Antibody replacements against a horseshoe crab DPF motif protein

The target is cysteine-rich DPF motif domain-containing protein 1-like isoform X1 from Limulus polyphemus, possibly a single domain of it.

Target sequence: MEQATGDENNDENCCRKFTCYMCGMTETFHYFGKRPPFLKSILFLEDVYLAKDPFSPAGEGIFLLLGGHCSLCKNIVCQAEECSIYFSKRFCLSCAKDNSLQFPPELRKAIKMSST

Starting antibody Fv, numbered sequentially along each chain: VH: DVQLQESGPSLVKPSQTLSLTCSVTGDSITRSSWSWIRKFPGNRLEYMGYVYNEEDMGYNPSLKSRISITRDTSKNQYYLDLNSVTTEDTATYYCANNDFDYWGQGTLVTVSA VL: DIVLTQSPATLSVTPGNSVSLSCRASQSVSNILHWYQQKSHESPRLLIKFAAFLMSGIPSRFSGSGSGTDFTLSINSVETEDFGMYFCQQDSSLPFTFGGGTKLEIK

Structure prediction before any mutation:
């Protein structure tokens, strides 16, 4: 039996889970894509997962970037420096380490230091 | 593994609409964007456009308002419609995923009277 | 549109020798350039992503290098199955574009 009238709003939030492949961080996401309808002035260069800021008043449109897909392995990764890096697109730290010589020297140092 | 397969007519008359279907198996089409590419005689490849959802699609300006790419999530299919074709639209048409690491076999479409 | 210029248009090589194929972009694509092989009557096969990232199942004799506007695909000790067309492709900005191709053929 479906529940009473409150579930319609909760179902949208409850069913959309972001889980980082690298660290296991799990959050509810509210948007996936490049051009969120609520952020018309922003176009992301790749598909991103966004969540509402839990401290933002309703209707203010403040969102947090959770992460995206690794451009090599396609696993979902969060934006934390120990989980992924950004170089034109997002790369999980595991793929970045396995391919570190293909990154610019300044990023190789960051890849090595972030994974310790 | 993801597999893509094009289907549709192999012969279309000038001024008609070319309509192709891409059937995707091994993944849901809702997980990413999906593209159409064509290869002309002489080996020139042209990116035609992509569809993500009903509000997020993009088309090569060279095709302008002639092109439409749509999807049907219940069939796990996406579609190409190219209006007002000419003999210059004769090509092998491929569907591919967003990263172009999965391609269909391609289907040759000839536009002739 | 970003134009990708591949050279040479045709490259004749004896199996066992090494070759390099060039792709030049009309403006920077950073590392967002990919290489494909296409043999007759087949669909393109992705060899290398992001200039230098070798795809799973691709022989280690293939390698890529470059950044910005100048990119190279290298094949060390060409084998008979390597003959065919090679394309570069950018997806740094829309519309995505392909190079004109290099035909690798037996000498």
């Amino acid at each position: 039996m479906e529940q009473a009238t409150g579930d319609e709003n909760n179902d949208e939030n409850c069913c959309r889970k972001f889980t980082c492949y690298m660290c296991g961080m799990t959050e509810t996401f509210h948007y996936f894509g490049k051009r969120p309808p609520f952020l018309k002035s922003i176009l992301f260069l790749e598909d991103v997962y966004l969540a509402k800021d839990p401290f933002s008043p309703a209707g203010e449109g403040i969102f947090l970037l959770l992460g995206g897909h690794c451009s090599l392995c396609k696993n979902i990764v969060c934006q934390a420096e120990e989980c992924s890096i950004y170089f034109s697109k997002r790369f999980c730290l595991s793929c970045a380490k396995d391919n570190s010589l293909q990154f610019p020297p300044e990023l190789r140092k960051a890849i090595k230091m972030s994974s310790t | 593994d993801v597999q893509l397969q094009e289907s549709g007519p192999s012969l279309v008359k000038p001024s008609q609409t070319l309509s192709l279907t891409c059937s995707v198996t091994g993944d849901s089409i809702t997980r990413s964007s999906w593209s159409w590419i064509r290869k002309f005689p002489g080996n020139r490849l042209e990116y035609m456009g992509y569809v993500y959802n009903e509000e997020d699609m993009g088309y090569n300006p060279s095709l302008k308002s002639r092109i439409s790419i749509t999807r049907d999530t219940s069939k796990n299919q996406y579609y190409l419609d190219l209006n007002s074709v000419t003999t210059e639209d004769t090509a092998t048409y491929y569907c591919a995923n967003n990263d172009f690491d999965y391609w269909g076999q391609g289907t040759l479409v000839t536009v002739s009277a | 549109d970003i134009v990708l210029t591949q050279s040479p248009a045709t490259l004749s090589v004896t199996p066992g020798n090494s070759v390099s194929l060039s792709c030049r972009a009309s403006q920077s694509v950073s590392n967002i350039l990919h290489w494909y092989q296409q043999k007759s009557h087949e669909s393109p096969r992705l060899l290398i992503k992001f200039a230098a990232f070798l795809m799973s199942g691709i022989p280690s004799r293939f390698s890529g290098s470059g950044s910005g506007t100048d990119f190279t695909l290298s094949i060390n000790s060409v084998e008979t199955e390597d003959f065919g067309m090679y394309f570069c492709q950018q997806d740094s900005s829309l519309p995505f574009t392909f190079g004109g191709g290099t035909k690798l053929e037996i000498k």

The structures and outcomes here are a model's predictions, plausible but never checked by measurement.

Q: Say we engineer light S30->T into CDR-L1 of the starting design, our first baseline. Gain, loss, or no real change in predicted binding?

A: No real change is predicted. Serine and threonine both offer a hydroxyl, and both hydrogen-bond to target S88. The extra methyl seems to add nothing, so light S30 stays.

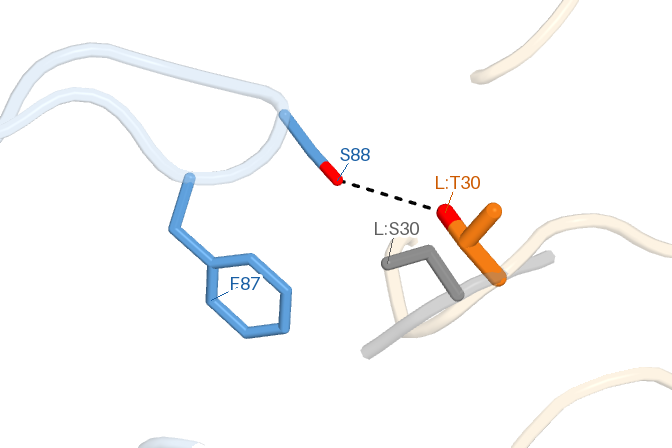
Light S30->T beside target F87 and S88, with the old side chain gray, the new one orange and target residues blue. Each close-up shows one of several predicted models, with close polar atoms joined by dashes; the text follows the consensus of the predictions, so the two can differ.

Q: Do heavy D56->W in CDR-H2 and light F53->Y in CDR-L2 leave the target bound more firmly than the baseline does?

A: No, less firmly in the model, and we keep neither. Heavy D56 only grazes target K34, while light F53 rests against target L72, N99, Q102 and F103. The variant cannot be placed reliably, so its contacts are unknown. Tryptophan's bulk or tyrosine's hydroxyl could be the obstacle.

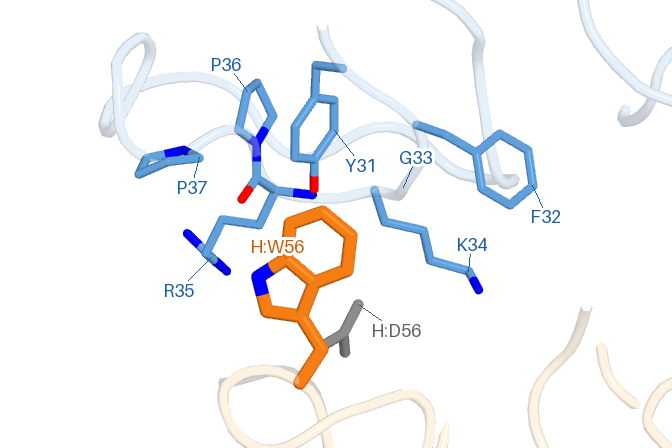
Heavy D56->W near target Y31 through P37, with the variant laid onto the earlier design's pose.

Q: What does heavy D99->S, in CDR-H3, do to target engagement?

A: Engagement is predicted to weaken. The aspartate lies against target K74 and forms a salt bridge with it. With neutral serine, the model finds no convincing binding arrangement, which suggests that this charge pair helps anchor the complex. Heavy D99 stays.

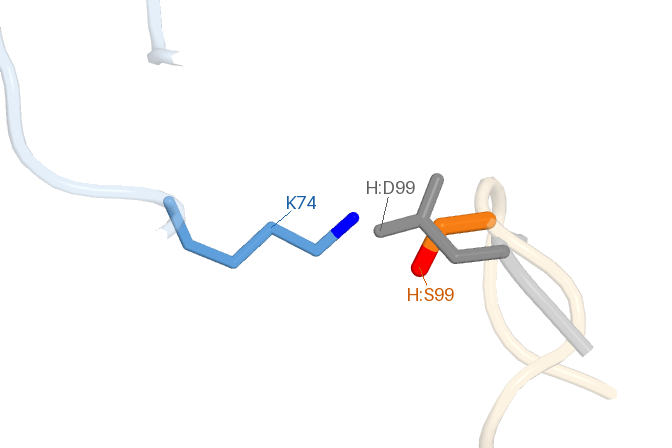
Heavy D99->S beside target K74.

Q: Compared with the baseline, does a version with heavy D56->S in CDR-H2 and light I32->L in CDR-L1 have improved binding?

A: Yes, predicted binding improves. Where the aspartate just brushed target K34, heavy S56 nestles against target Y31 and hydrogen-bonds to it and to the backbone of target F32. Light L32 keeps isoleucine's contact with target S88 and adds K89, perhaps because leucine branches farther from the backbone. We cannot divide the credit, and both enter the baseline.

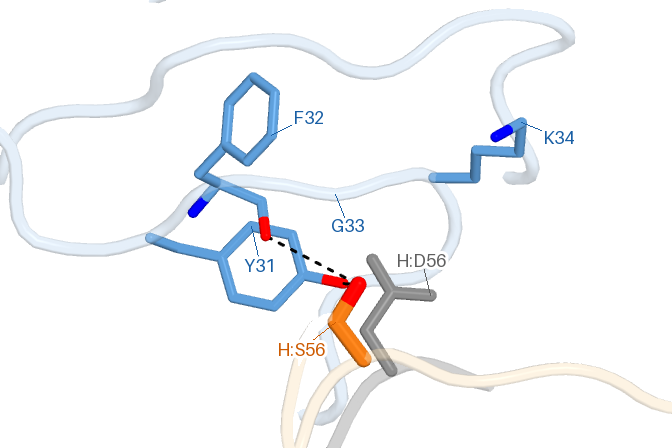
Heavy D56->S near target Y31, F32, G33 and K34, with the old binder laid onto the new pose.

Q: Suppose the next round puts light F50->M into CDR-L2. Gain, loss, or no real change?

A: A predicted gain, and light M50 is carried forward. The phenylalanine touches target S71, L72, K89 and F91, while methionine keeps the last two and trades the others for S88. A flexible hydrophobic chain may fit here better than a rigid ring.

Other contacts shift too. Light L32 reaches target L45, light K49 settles against target S71, and the heavy R31 backbone hydrogen-bonds to target H69. Light S30 loses its bond to target S88, and light N31 leaves target F87.

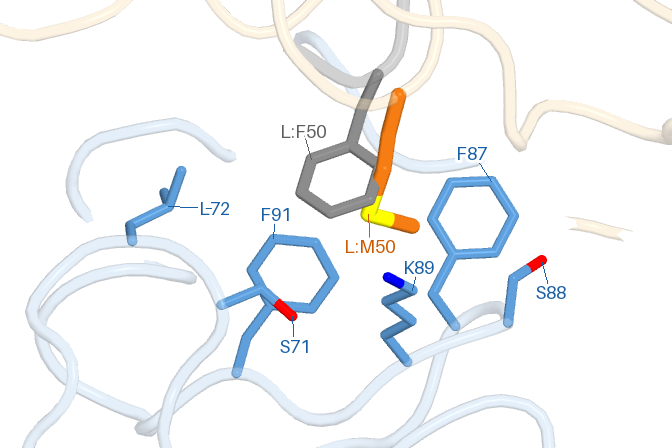
Light F50->M among target S71, L72, F87, S88, K89 and F91.

Q: Is the target held more firmly with heavy N98->D in CDR-H3 and light L32->G in CDR-L1?

A: No, far less firmly by prediction, and both are dropped. Heavy N98 hydrogen-bonds to target K34, and light L32 touches target L45, S88 and K89. The variant has no dependable placement. Glycine removes the whole leucine side chain, and the aspartate might be repelled by nearby target D47, but the two effects cannot be separated.

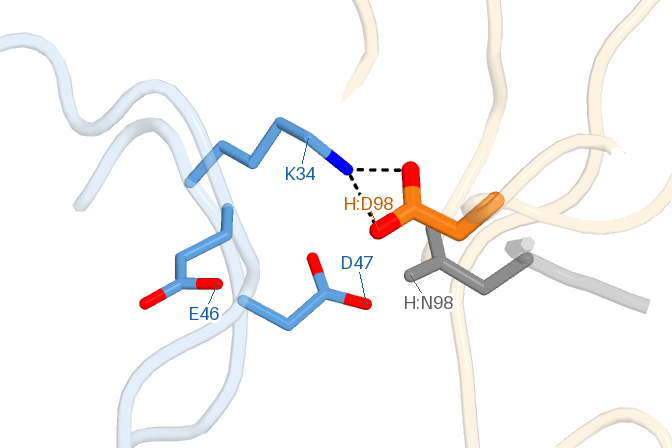
Heavy N98->D near target K34, E46 and D47.

Q: How does engagement respond to heavy E54->P, S56->D and G58->D in CDR-H2, together with heavy N98->S in CDR-H3?

A: Stronger engagement is predicted, and all four join the baseline. Heavy D58 makes a salt bridge with target R35, where glycine had no lasting contact. Heavy D56 trades serine's bond to the target F32 backbone for bonds to the backbone of K34 and R35, hydrogen-bonds to Y31, and lies along G33 to R35. Heavy S98 preserves the hydrogen bond to target K34, and heavy position 54 makes no persistent contact with either side chain. Elsewhere, the heavy S33 backbone bonds to target D47, and heavy R71 pairs with target E8.

Acids plausibly suit this basic target loop, though no single replacement can claim the gain. Notice that heavy D56 is the starting residue, once hardly engaged. Its role seems to depend on its neighbors.

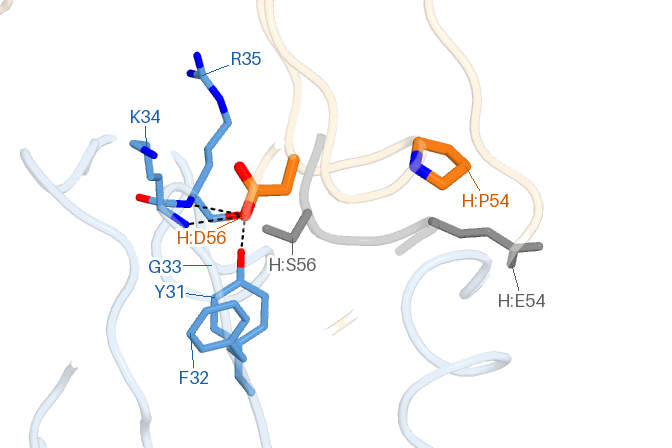
Heavy S56->D and E54->P beside target Y31 through R35.

Q: Against this baseline, does binding improve with heavy E55->D and M57->Y in CDR-H2?

A: No, predicted binding is on a par, so neither is adopted. Heavy E55 touches target T5, whereas the shorter aspartate only skims target R35. Heavy position 57 bonds to target R35 through its own backbone, which tyrosine supplies as readily as methionine.

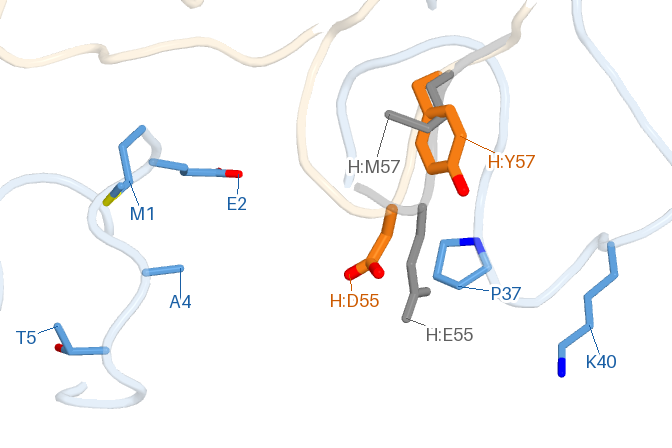
Heavy E55->D and M57->Y near target T5, P37 and K40.

Q: Say we build light F53->W into CDR-L2. Gain, loss, or no real change?

A: The model predicts a loss. Light F53 now touches target L72, F87, F91, N99, Q102 and F103. Tryptophan keeps all but F87, which light M50 picks up, and the heavy R71 salt bridge to target E8 disappears. The larger ring may fit this largely hydrophobic patch less well, so phenylalanine stays.

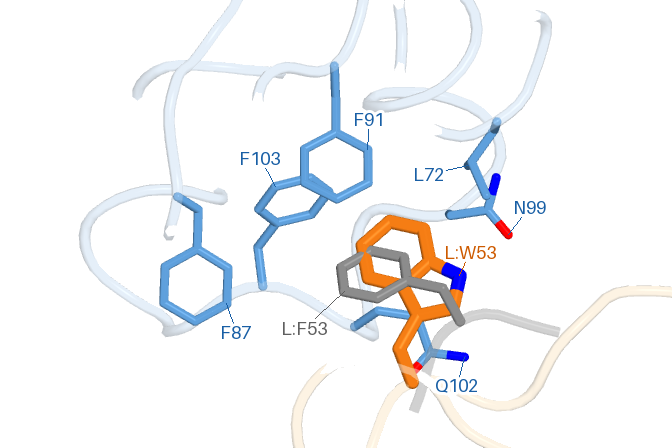
Light F53->W among target L72, F87, F91, N99, Q102 and F103.

Q: Does heavy F100->L, in CDR-H3, give a firmer hold on the target?

A: No, the predicted hold is about as firm, and the baseline stands. Neither side chain keeps in touch with the target. The heavy R71 bridge to target E8 vanishes here without evident cost, so it is a poor explanation for the previous round's loss.

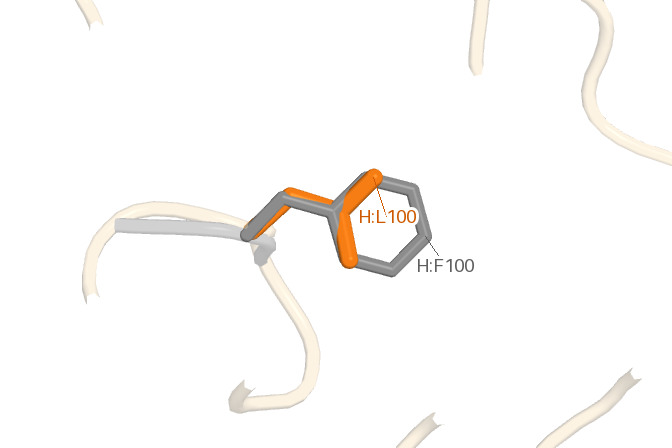
Heavy F100->L, with no target residue close enough to be drawn.

Q: What follows for engagement if light M50->F returns this CDR-L2 position to its starting residue?

A: Weaker engagement is predicted. Both side chains meet target K89 and F91, but the ring touches S71 in place of S88, and heavy R71 again parts from target E8. Methionine has now been favored in two backgrounds, which supports the idea that its shape suits this spot. We keep it.

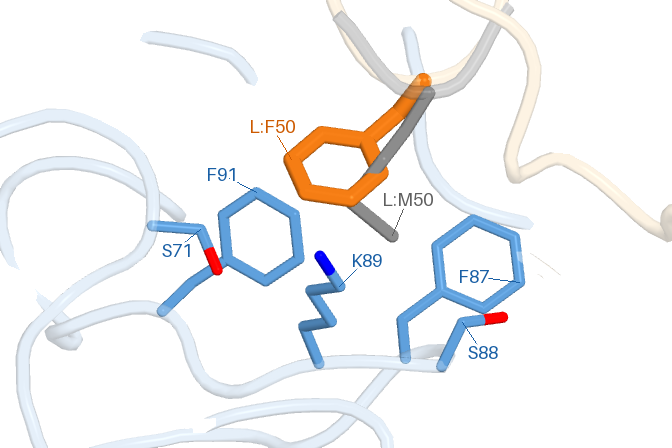
Light M50->F near target S71, F87, S88, K89 and F91.

Q: Does a version with heavy S32->D, in CDR-H1, bind better than the baseline?

A: No, the prediction is about level, and serine stays. It only brushes target F32 and D47. Aspartate puts a negative charge near that of target D47, and the heavy R71 bridge to target E8 is absent. We might expect repulsion to hurt, and the contacts do not explain why it is tolerated.

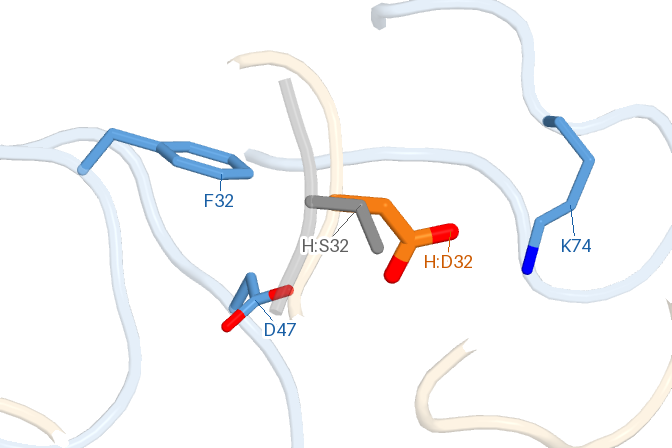
Heavy S32->D near target F32, D47 and K74.

Q: Suppose we combine heavy Y52->R and D56->E in CDR-H2, light N31->D in CDR-L1 and light F53->H in CDR-L2. Gain, loss, or no real change?

A: A large predicted loss, and all are discarded. In the baseline, heavy Y52 leans on target F32, heavy D56 bonds along the target's basic loop, light N31 touches target F87 and bonds to S88, and light F53 fills its patch. The variant yields no trustworthy arrangement. Making two aromatic contacts more polar could be costly, as could lengthening the acid or charging the amide, but none is tested alone.

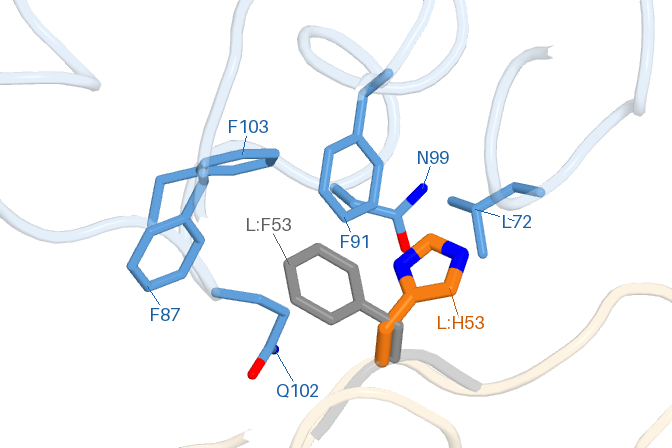
Light F53->H near target L72, F87, F91, N99, Q102 and F103, with the variant laid onto the earlier design's pose.

Q: Does heavy E55->D by itself, in CDR-H2, leave the target more firmly bound?

A: No, just as firmly in the model. Again the contact with target T5 gives way to a glancing one with R35. Either acid seems acceptable, and the earlier pairing with heavy M57->Y probably hid no opposing effects. Glutamate remains.

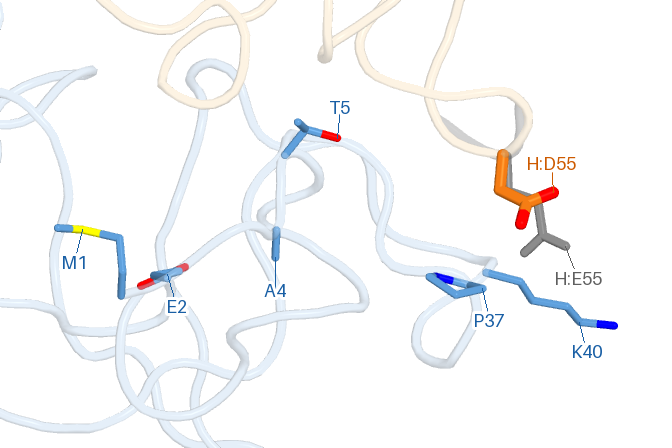
Heavy E55->D near target T5, P37 and K40.

Q: What is the consequence of heavy S98->T, in CDR-H3, for engagement?

A: Probably no change, according to the model. Serine hydrogen-bonds to target K34, while threonine scarcely reaches it. That bond therefore appears dispensable, though we keep serine.

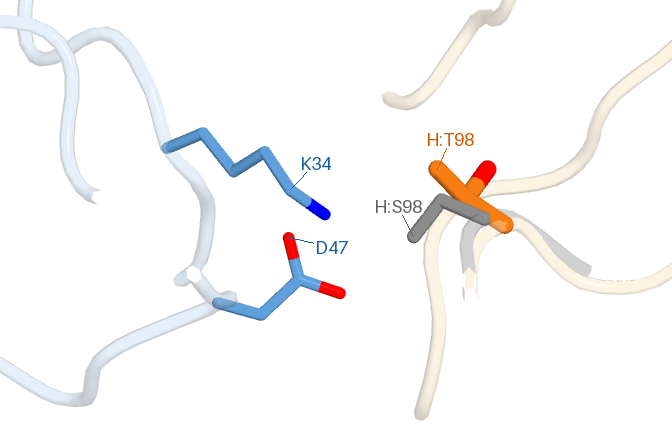
Heavy S98->T near target K34 and D47.

Q: Is binding improved by heavy M57->Q in CDR-H2, heavy D101->Y in CDR-H3, light K49->D in the framework and light A52->P in CDR-L2?

A: No, predicted binding declines sharply, and none is kept. Heavy Y101 still touches target K74 but cannot form the aspartate's salt bridge. Light K49 sits near that same positive charge, so an acid might look attractive. Yet light D49 loses lysine's contact and backbone hydrogen bond with target S71, and merely grazes S71 and L72. Heavy Q57 keeps the backbone bond to target R35, and light P52 still touches target Q102.

Elsewhere, heavy D99 loses a salt bridge to target K89, heavy D56 slips off target K34, and heavy R71 leaves target E8. New hydrogen bonds from heavy Y52 to the target F32 backbone and heavy S98 to target D47, plus light M55 meeting target L72, do not compensate. The lost lysine bridges are plausible causes, though not isolated ones.

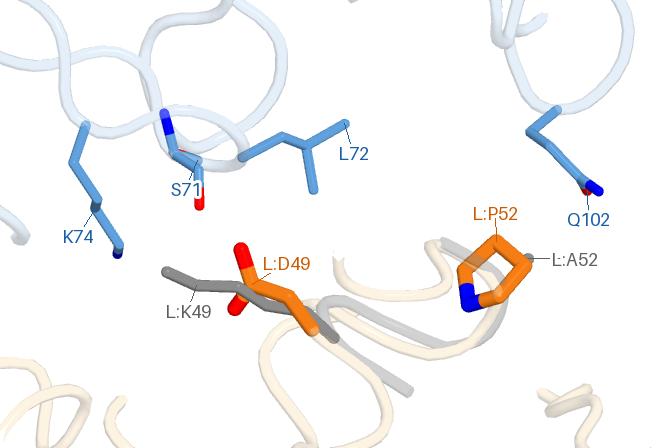
Light K49->D and A52->P near target S71, L72, K74 and Q102.

Q: Say we introduce heavy Y50->S in CDR-H2, heavy D99->G in CDR-H3, light K49->Y in the framework and light D91->N in CDR-L3. Gain, loss, or no real change?

A: A large loss is predicted, and the baseline stands. Heavy D99 bridges to target K74 and K89, light D91 also bridges to K89, and light K49 bonds to the target S71 backbone. Heavy Y50 only skirts target K34, R35 and L43. The model cannot settle on a placement for the variant. Removing two acids that face lysines is a likely cause, consistent with heavy D99->S, but the other replacements may contribute.

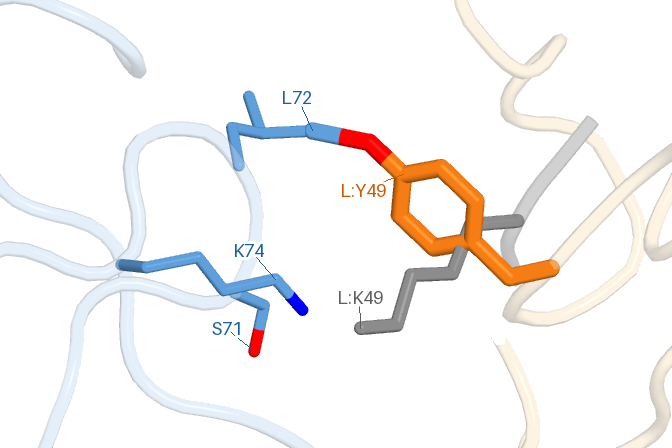
Light K49->Y near target S71, L72 and K74.

The best design overall carries heavy E54->P, G58->D and N98->S with light I32->L and F50->M, and has heavy D56 restored. It is predicted to bind far better than the start, with moderate confidence in the modelled interface.

Final sequence: VH: DVQLQESGPSLVKPSQTLSLTCSVTGDSITRSSWSWIRKFPGNRLEYMGYVYNPEDMDYNPSLKSRISITRDTSKNQYYLDLNSVTTEDTATYYCANSDFDYWGQGTLVTVSA VL: DIVLTQSPATLSVTPGNSVSLSCRASQSVSNLLHWYQQKSHESPRLLIKMAAFLMSGIPSRFSGSGSGTDFTLSINSVETEDFGMYFCQQDSSLPFTFGGGTKLEIK

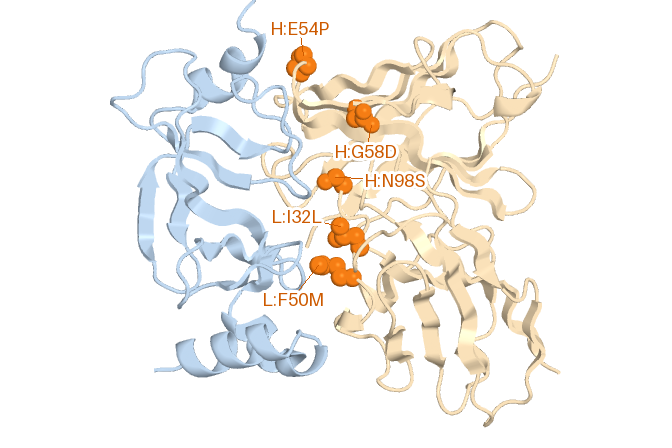
The whole final complex, with the target pale blue, the binder pale orange and side chains that differ from the start as orange spheres.

What does this target want? The predictions favor acids facing its basic residues: heavy D99 and D101 at target K74, heavy D99 and light D91 at target K89, and heavy D58 at target R35, with heavy D56 bonding to the neighboring target backbone. Of these, only heavy D99 has support from a single replacement.

They also favor hydrophobic side chains of the right shape. The clearest cases are methionine over phenylalanine at light 50, against target S88, K89 and F91, and phenylalanine over tryptophan at light 53, in the patch around target L72 and F103. Light L32 against target L45 and K89, heavy Y52 against target F32 and light K49 at target S71 look worth keeping, although that evidence comes from combined replacements.

Conservative changes at light 30 and heavy 55, 98 and 100 make little predicted difference. The predictions argue against neutralizing the acids that meet the target's lysines, enlarging the ring at light 53, or removing several established contacts at once.